Replacements at the interface of a minibinder for oligoribonuclease

The surface of oligoribonuclease covered by this binder was a mixture of loops and helices, with nonpolar side chains and exposed backbone bordered by charged groups. The binder, 73 residues long, met it with its second and third helices and neighbouring loops. All structures and binding effects described here came from prediction, not measurement.

The target sequence: MLVWIDLEMTGLDPERDVIVEIATLITSDELEIVAEGPDLVIHHPDETLSIMNDYVRNMHETSGLLTEIEQSSLSLEQAGIETLQFIQSHVQEAGSVPLCGNSIGTDRRFLIKAFPEIDNFLHYRCIDVSTIKELARRWNPDVLTNAPKKSGGHRALNDIQESVIELRYYRDHFINSN

The starting binder: MSAEELKRYARDYAEDNDQLIATLEEALDMIGGDEELRNIATIIYFKLKGYDDFDELAEALVKFLEKLIERQQ

Backbone model:
């Protein structure tokens, strides 16, 4: 099985910025959807959110996320508990499955800081779809021309679903191209 | 990687937004406590994740790295 996580945040620095949305998805090793996890929007005090620059604030306003953050009663701690419980209901053995995503460097820094129990439950290796894209660019760049388009909507569950579709495309057209 | 090497990569080698994201992420620890650079990097990062115009963002990243290099001197 593979565990897919995507985050939305208020900025780039895990020491000052916060996670505002976390979504989780479980797939088989063959990229079939096994379970859709919760898409959790996390409430933060206005003081915590005030550090967002105007671009980031407008981005979350446009996506509808800012309104959902204001309406949410879910704490950061409770979001981590619910996410881990979902993962553990499908994955029994700690360290047995990798973290999956797309350009996940910053997301993993936030995950380690905010949700160390989730990070410790997953295998330390990851599957980053952007790594496969990097190889496709070098070894068969024509594959990239027909890759599925991504919406850029900045919502965590939609972004995971698009990443799974993108990895299936590379499996079928770049890796298993016969 | 030095800031000069990251600038050269962004200018001459990077071909898509994911490569620019990786370049920016490598530079994040070089910002230190500089609030102006952090704000610029934040805007570039979220535009890259939104799949905005590659050519415009590559140029923005080069200019960010030029400013970072100046502040290291």
């Amino acid at each position: 099985m593979l565990v897919w996580i995507d985050l939305e945040m208020t900025g780039l620095d895990p020491e000052r910025d916060v996670i505002v949305e976390i979504a989780t998805l479980i797939t088989s090793d063959e990229l079939e959807i096994v379970a859709e996890g919760p898409d959790l929007v996390i409430h933060h005090p206005d003081e915590t959110l005030s550090i967002m620059n105007d671009y980031v604030r407008n981005m979350h306003e446009t996506s509808g996320l800012l309104t959902e953050i204001e309406q949410s009663s879910l704490s950061l701690e409770q979001a981590g508990i619910e996410t881990l419980q979902f993962i553990q209901s499908h994955v029994q053995e700690a360290g047995s499955v990798p973290l999956c995503g797309n350009s996940i460097g910053t997301d993993r820094r936030f995950l380690i800081k905010a949700f160390p129990e989730i990070d410790n439950f997953l295998h330390y290796r990851c599957i980053d779809v952007s790594t496969i894209k990097e190889l496709a660019r070098r070894w068969n760049p024509d594959v990239l021309t027909n890759a599925p388009k991504k919406s850029g909507g900045h919502r965590a569950l939609n972004d995971i679903q698009e990443s799974v579709i993108e990895l299936r495309y590379y499996r079928d057209h770049f890796i298993n191209s016969n | 990687m030095s800031a000069e090497e990251l600038k050269r990569y962004a200018r001459d080698y990077a071909e898509d937004n994911d490569q620019l994201i990786a370049t920016l992420e490598e530079a994040l620890d070089m910002i230190g406590g500089d609030e102006e650079l952090r704000n610029i990097a934040t805007i570039i990062y979220f535009k890259l994740k939104g799949y905005d115009d590659f050519d415009e963002l590559a140029e923005a990243l080069v200019k960010f790295l030029e400013k970072l290099i100046e502040r290291q001197q």

Each trial made replacements in the parent sequence, meaning the best design up to that point, and was compared with it. Replaced residues always belonged to the binder, and the partners named for them to the target.

Trial 1 put tyrosine in place of Glu15, a loop residue salt-bridged to Arg137, and phenylalanine in place of Leu28, which lay against Leu12 from the second helix. The resulting binder was predicted to grip the target far less firmly. It had no reliable modelled position, so its contacts could not be read. The lost charge or the added bulk may have been responsible.

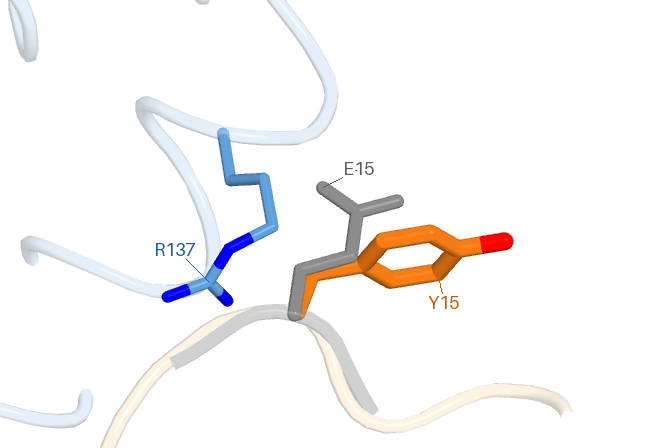
Tyrosine in place of Glu15, overlaid on the parent pose by target Arg137, with old side chains gray, new ones orange and target residues blue. Throughout, dashed lines are the polar contacts of just the one model drawn; the discussion ignores those that don't recur across predictions.

Trial 2 changed the third helix, with tryptophan in place of Arg38, aspartate in place of Asn39, threonine in place of Ile43 and arginine in place of Lys47. Arg38 had pressed against the like-charged Arg16, Asn39 had hydrogen-bonded to Asn53, and the other two had touched Tyr55. Taken together, these appeared to favor binding in the model, and the variant became the parent sequence. Trp38 lay against Leu12 and Asp13, Asp39 and Thr43 both hydrogen-bonded to Asn53, and Thr43 and Arg47 touched Tyr55. Relief of charge repulsion and the added hydrogen bond were plausible reasons, though no replacement could be credited individually.

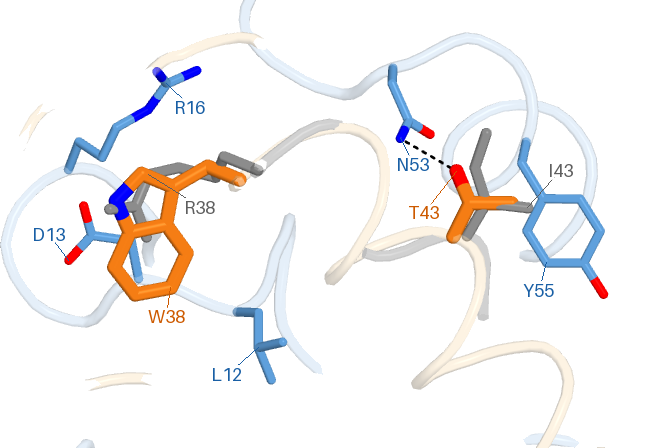
Tryptophan in place of Arg38 and threonine in place of Ile43, with target Leu12, Asp13, Arg16, Asn53 and Tyr55.

Trial 3 tested phenylalanine in place of Arg47, which rested on Tyr55. In short, the prediction was much worse, with no dependable complex. Lysine and arginine had both been accommodated here, so a flexible, positively charged chain probably suited this spot better than a rigid ring.

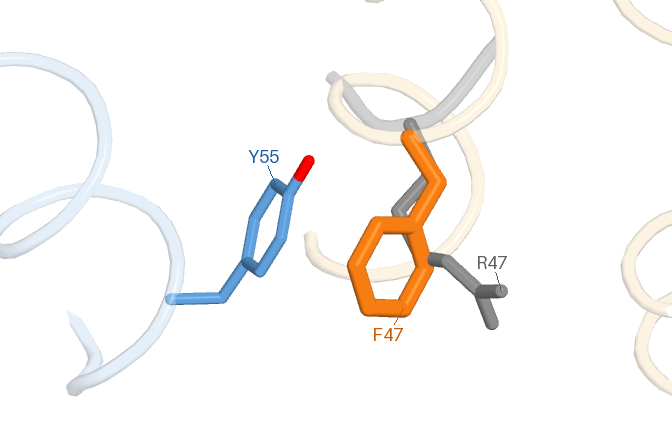
Phenylalanine in place of Arg47, beside target Tyr55.

Trial 4 put alanine in place of Thr42, a third-helix residue in contact with Gly11. With this replacement, the binder's engagement was expected to be severely impaired. The model could not settle on a placement, and the loss of a small contact did not readily explain so large an effect.

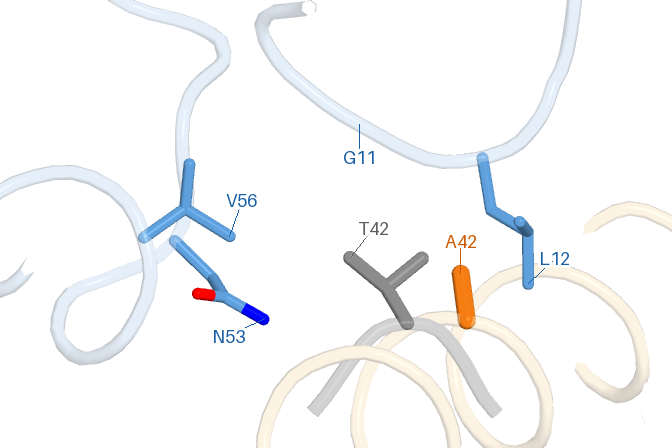
Alanine in place of Thr42, overlaid on the parent pose near target Gly11, Leu12, Asn53 and Val56.

Trial 5 combined leucine in place of Glu35, which only grazed Arg16 from the third helix, with glycine in place of Tyr45, whose ring lay against Leu12 and Thr106. The predicted grip was much weaker than the parent's, and no credible pose emerged. Glycine removes the whole ring and tends to destabilize helices, making it the likelier cause, although it was not tested alone.

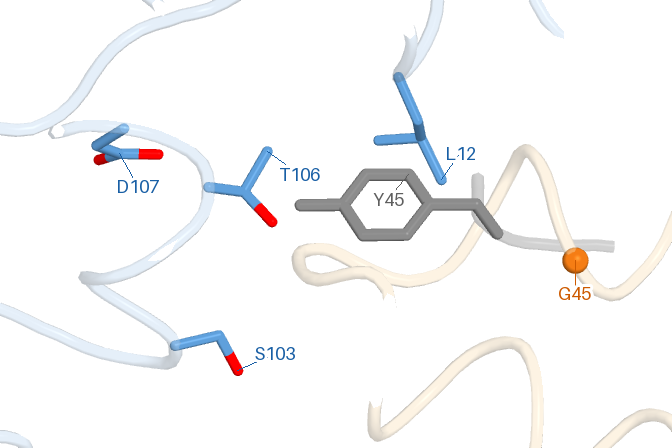
Glycine in place of Tyr45, with target Leu12, Ser103, Thr106 and Asp107.

Trial 6 brought aspartate in place of Gln19, glutamine in place of Thr42, threonine in place of Tyr45 and leucine in place of Arg47. From the second helix, Gln19 had hydrogen-bonded to Glu134 and touched Arg137; the others had met Gly11, Leu12 with Thr106, and Tyr55, respectively. The set appeared to disfavor binding strongly, leaving the computed placement uncertain. Aspartate may have been repelled by Glu134, and threonine could hardly have covered what the tyrosine ring did.

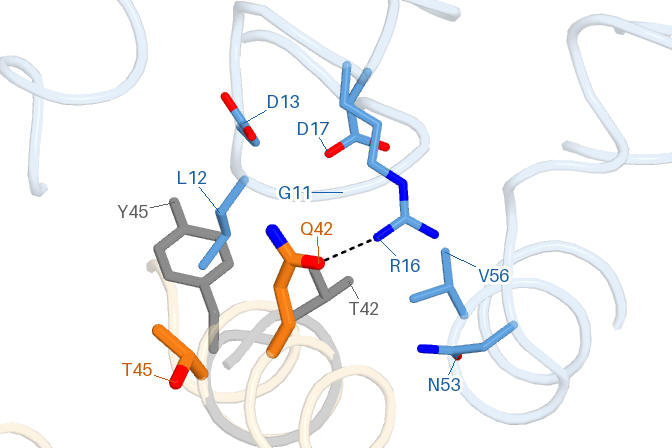
Glutamine in place of Thr42 and threonine in place of Tyr45, near target Gly11, Leu12, Asn53 and Val56.

Trial 7 paired arginine in place of Glu35, at the fringe of Arg16, with alanine in place of Thr42, next to Gly11. In a word, the prediction was better, and both were carried forward. Arg35 formed a salt bridge with Asp17 and a hydrogen bond to the backbone of Ile51, despite lying against the like-charged Arg16. Ala42 only brushed Gly11, Leu12, Asn53 and Val56. Elsewhere, the binder's Asp39 traded its hydrogen bond to Asn53 for simple contact, and its Phe46 lost touch with Gly11 and Tyr55. Since the same alanine had fared badly alone, Arg35 made the difference, perhaps through its new polar contacts.

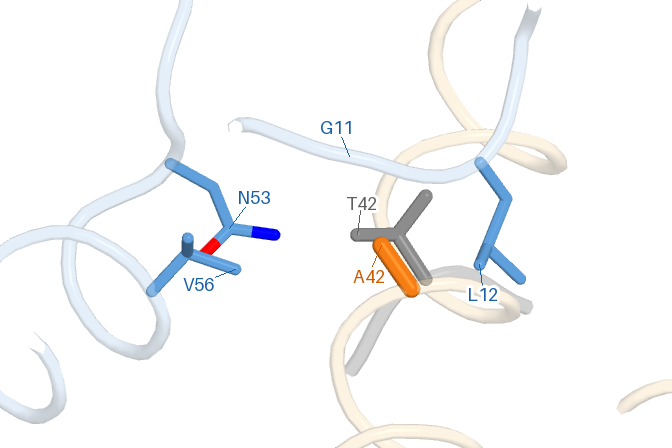
Alanine in place of Thr42, among target Gly11, Leu12, Asn53 and Val56.

Trial 8 put threonine in place of Asp18, which was salt-bridged to Lys133 from the second helix. Engagement was predicted to suffer greatly, and the binder could not be positioned with any certainty. A short, neutral side chain cannot make that salt bridge, which suggested that the charge mattered.

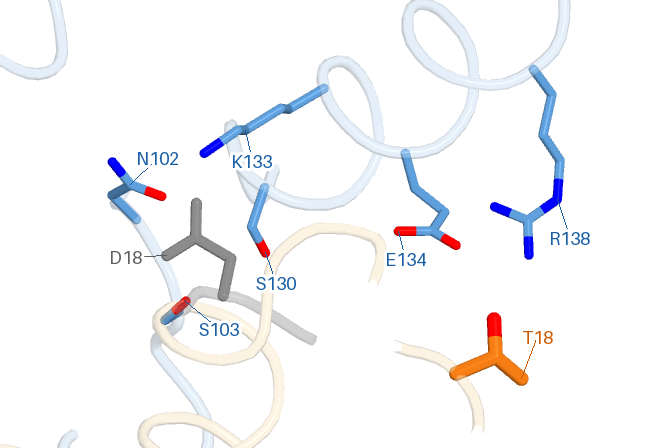
Threonine in place of Asp18, overlaid on the parent pose near target Ser103, Lys133 and Glu134.

Trial 9 introduced proline in place of Asp18, glutamate in place of Arg35, and leucine in place of both Tyr45 and Phe46. Asp18 had paired with Lys133 and Arg35 with Asp17. Tyr45 had covered Leu12 and Thr106, while its helix neighbour Phe46 sat against Met9, Val56 and Met59. This binder was expected to hold the target far less firmly and had no trustworthy pose. Giving up those salt bridges and aromatic rings offered several possible causes, which could not be separated.

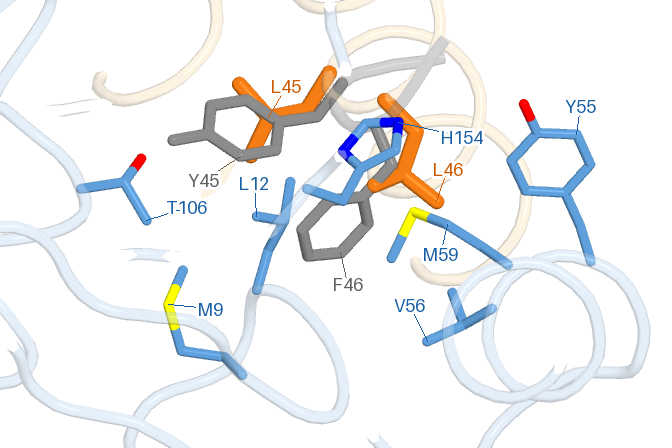
Leucine in place of Phe46 and Tyr45, overlaid on the parent pose with target Met9, Leu12, Val56, Met59 and Thr106.

Trial 10 tested asparagine in place of Asp16, a loop residue salt-bridged to Lys133 and Arg137. On its own, this appeared to disfavor binding heavily, and the modelled complex became unreliable. Asparagine keeps nearly the shape of aspartate without its charge, so the basic patch probably needed a true anion.

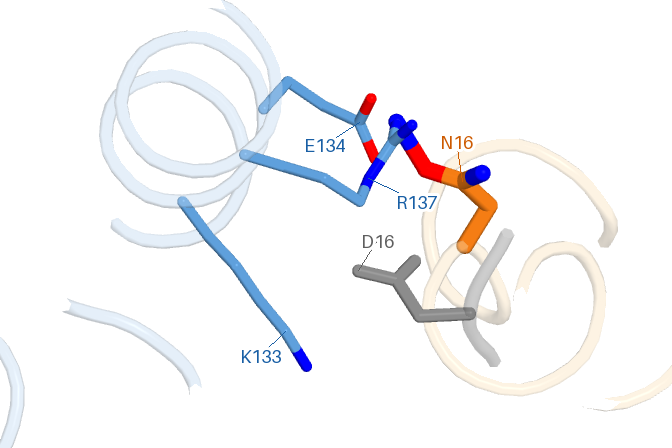
Asparagine in place of Asp16, with target Lys133, Glu134 and Arg137.

Trial 11 put leucine in place of Ala42, lightly enclosed by Gly11, Leu12, Asn53 and Val56, and methionine in place of Phe46, against Met9, Val56 and Met59. The computed verdict was far worse, without a convincing arrangement of the chains. Leucine may have crowded a space that had held alanine or threonine, or flexible methionine may have filled the nonpolar patch less well than a ring.

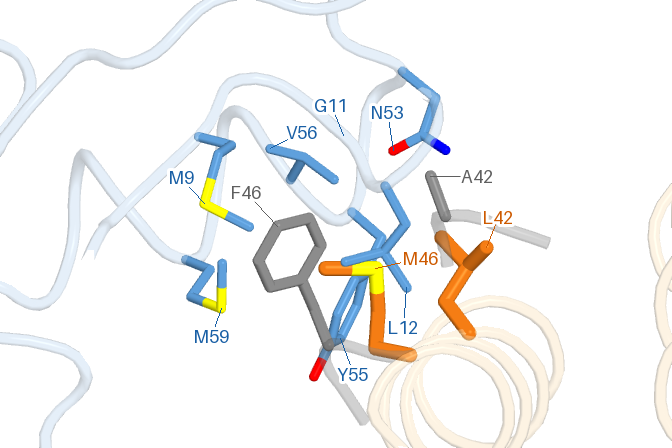
Methionine in place of Phe46 and leucine in place of Ala42, with target Met9, Gly11, Leu12, Val56 and Met59.

Trial 12 used tyrosine in place of Thr43, which hydrogen-bonded to Asn53 and touched Tyr55, and phenylalanine in place of Tyr45, over Leu12 and Thr106. With these, engagement was expected to be badly impaired, and the binder's position was unresolved. The large ring at position 43 was the more drastic change, but the missing hydroxyl at 45 could not be excluded as a cause.

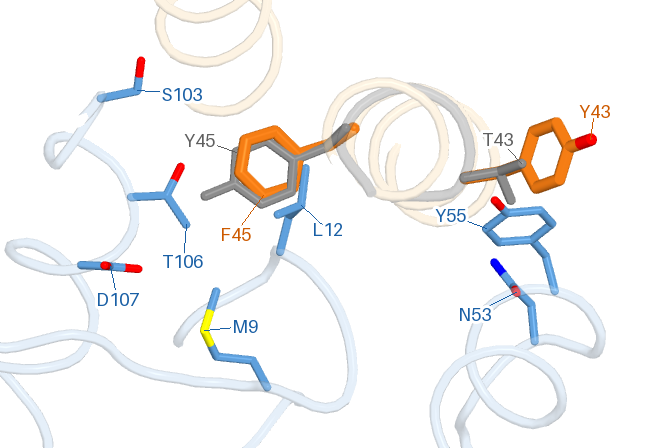
Phenylalanine in place of Tyr45 and tyrosine in place of Thr43, overlaid on the parent pose with target Leu12, Asn53, Tyr55 and Thr106.

Trial 13 placed valine, histidine, arginine and tryptophan at Asp18, Arg35, Thr43 and Phe46, respectively. The old residues had met, in that order, Lys133, Asp17 and Ile51, Asn53 and Tyr55, and the patch around Val56. The modelled grip was much looser, with no secure pose. Losing the charge of Asp18 might have sufficed, judging from trial 8, so little could be concluded about the rest.

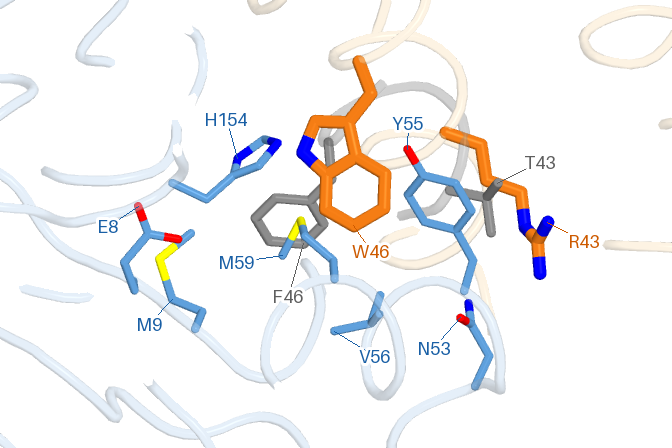
Tryptophan in place of Phe46 and arginine in place of Thr43, overlaid on the parent pose with target Met9, Asn53, Tyr55, Val56 and Met59.

Trial 14 had arginine in place of Glu15, serine in place of Ala41, proline in place of Phe46 and threonine in place of Tyr51. Glu15 had just reached Arg137, Ala41 had skimmed Leu12 from the third helix, and Phe46 had covered Met9, Val56 and Met59. In the following loop, Tyr51 had hydrogen-bonded to Lys150 and touched Gly152. Together these appeared to disfavor binding sharply, and the model gave no firm placement. Proline probably disturbed the helix while removing the ring, and Arg15 would have faced a like charge.

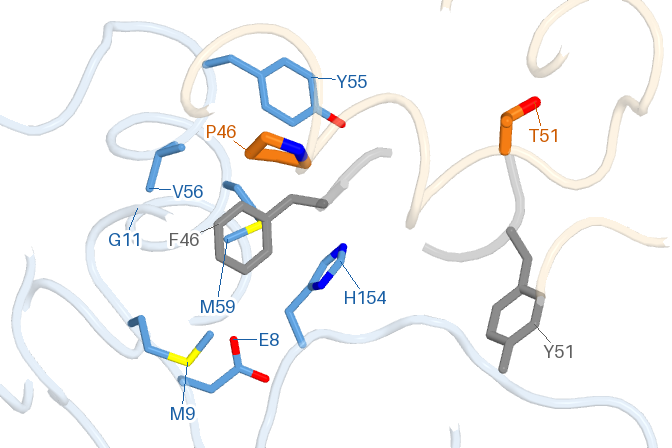
Proline in place of Phe46 and threonine in place of Tyr51, overlaid on the parent pose near target Met9, Val56, Met59 and His154.

Trial 15 combined asparagine in place of Asp16 and of Arg35, aspartate in place of Glu25, and methionine in place of Phe46. From the second helix, Glu25 had touched Gly105 and hydrogen-bonded to the side chain and backbone of Thr106. Asp16 had paired with Lys133 and Arg137, Arg35 with Asp17, and Phe46 had lain on the Val56 patch. The prediction was, simply, much worse, with the pose in doubt. The shorter acid may have fallen short of Thr106, but Asn16 had already produced such a result alone.

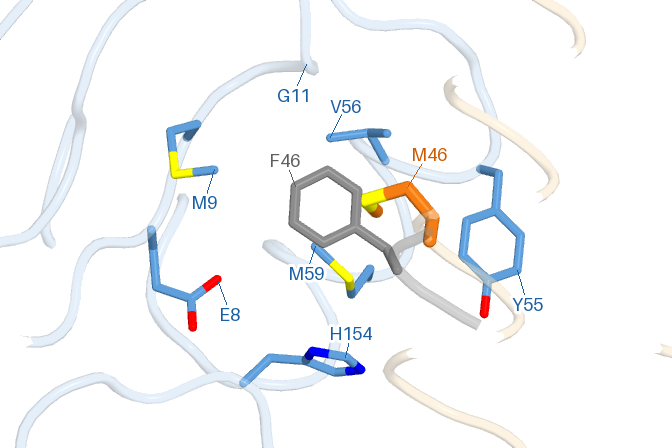
Methionine in place of Phe46, overlaid on the parent pose with target Met9, Gly11, Val56 and Met59.

Trial 16 put glutamine in place of Tyr51, the loop residue that hydrogen-bonded to Lys150 and lay against it and Gly152. With this replacement, engagement was predicted to be enhanced, and it was kept. Gln51 still touched Lys150, though without the hydrogen bond. Meanwhile the binder's Asp18 gained a salt bridge to Lys150, and its Asp39 one to Arg16. Removing the ring may have freed the lysine to reach Asp18; the more distant gain had no obvious explanation.

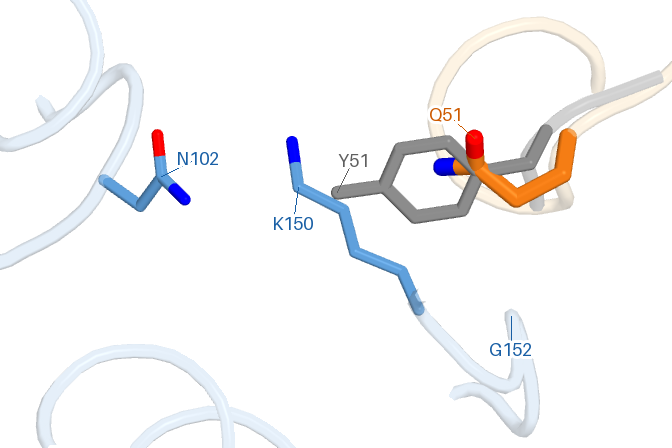
Glutamine in place of Tyr51, with target Asn102, Lys150 and Gly152.

That variant was the best overall, predicted to bind far better than the starting design and with a confidently modelled interface. It carried Arg35, Trp38, Asp39, Ala42, Thr43, Arg47 and Gln51.

The final binder: MSAEELKRYARDYAEDNDQLIATLEEALDMIGGDRELWDIAATIYFRLKGQDDFDELAEALVKFLEKLIERQQ

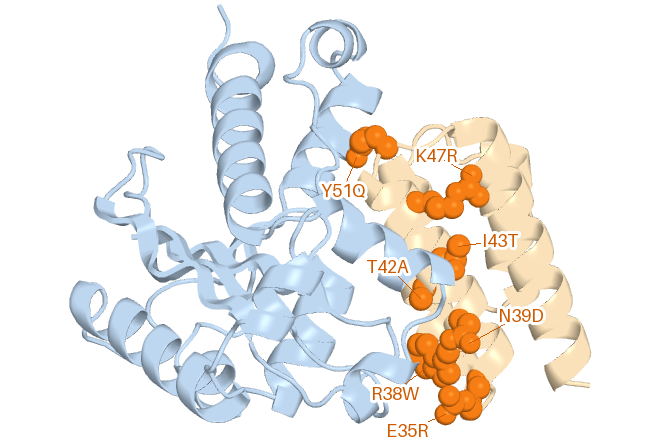
The whole final complex, with the target pale blue, the binder pale orange and side chains that differ from the start as orange spheres.

The predictions favored acids facing the target's basic residues, most clearly binder Asp16 against Lys133 and Arg137, and Asp18 against Lys133 and Lys150. Binder Glu15, Asp29 and Asp39 added salt bridges to Arg137, Arg109 and Arg16, while Gln19 and Glu25 hydrogen-bonded to Glu134 and Thr106. The best design covered target Leu12 with Leu28, Trp38 and Tyr45, and Met9, Val56 and Met59 with Phe46, though none of these was tested singly.

The models also favored a small side chain at binder position 42, threonine at 43 for target Asn53, a flexible cation at 47 beside Tyr55, and glutamine over tyrosine at 51. Alanine at 42 was favored only alongside Arg35, whose links to Asp17 and Ile51 were absent from the final model, leaving its role uncertain. The clearest things to avoid, by these predictions, were neutralizing Asp16 or Asp18 and putting phenylalanine at 47; more tentatively, so were disturbing the rings at 45 and 46 and adding bulk at 42 or 43.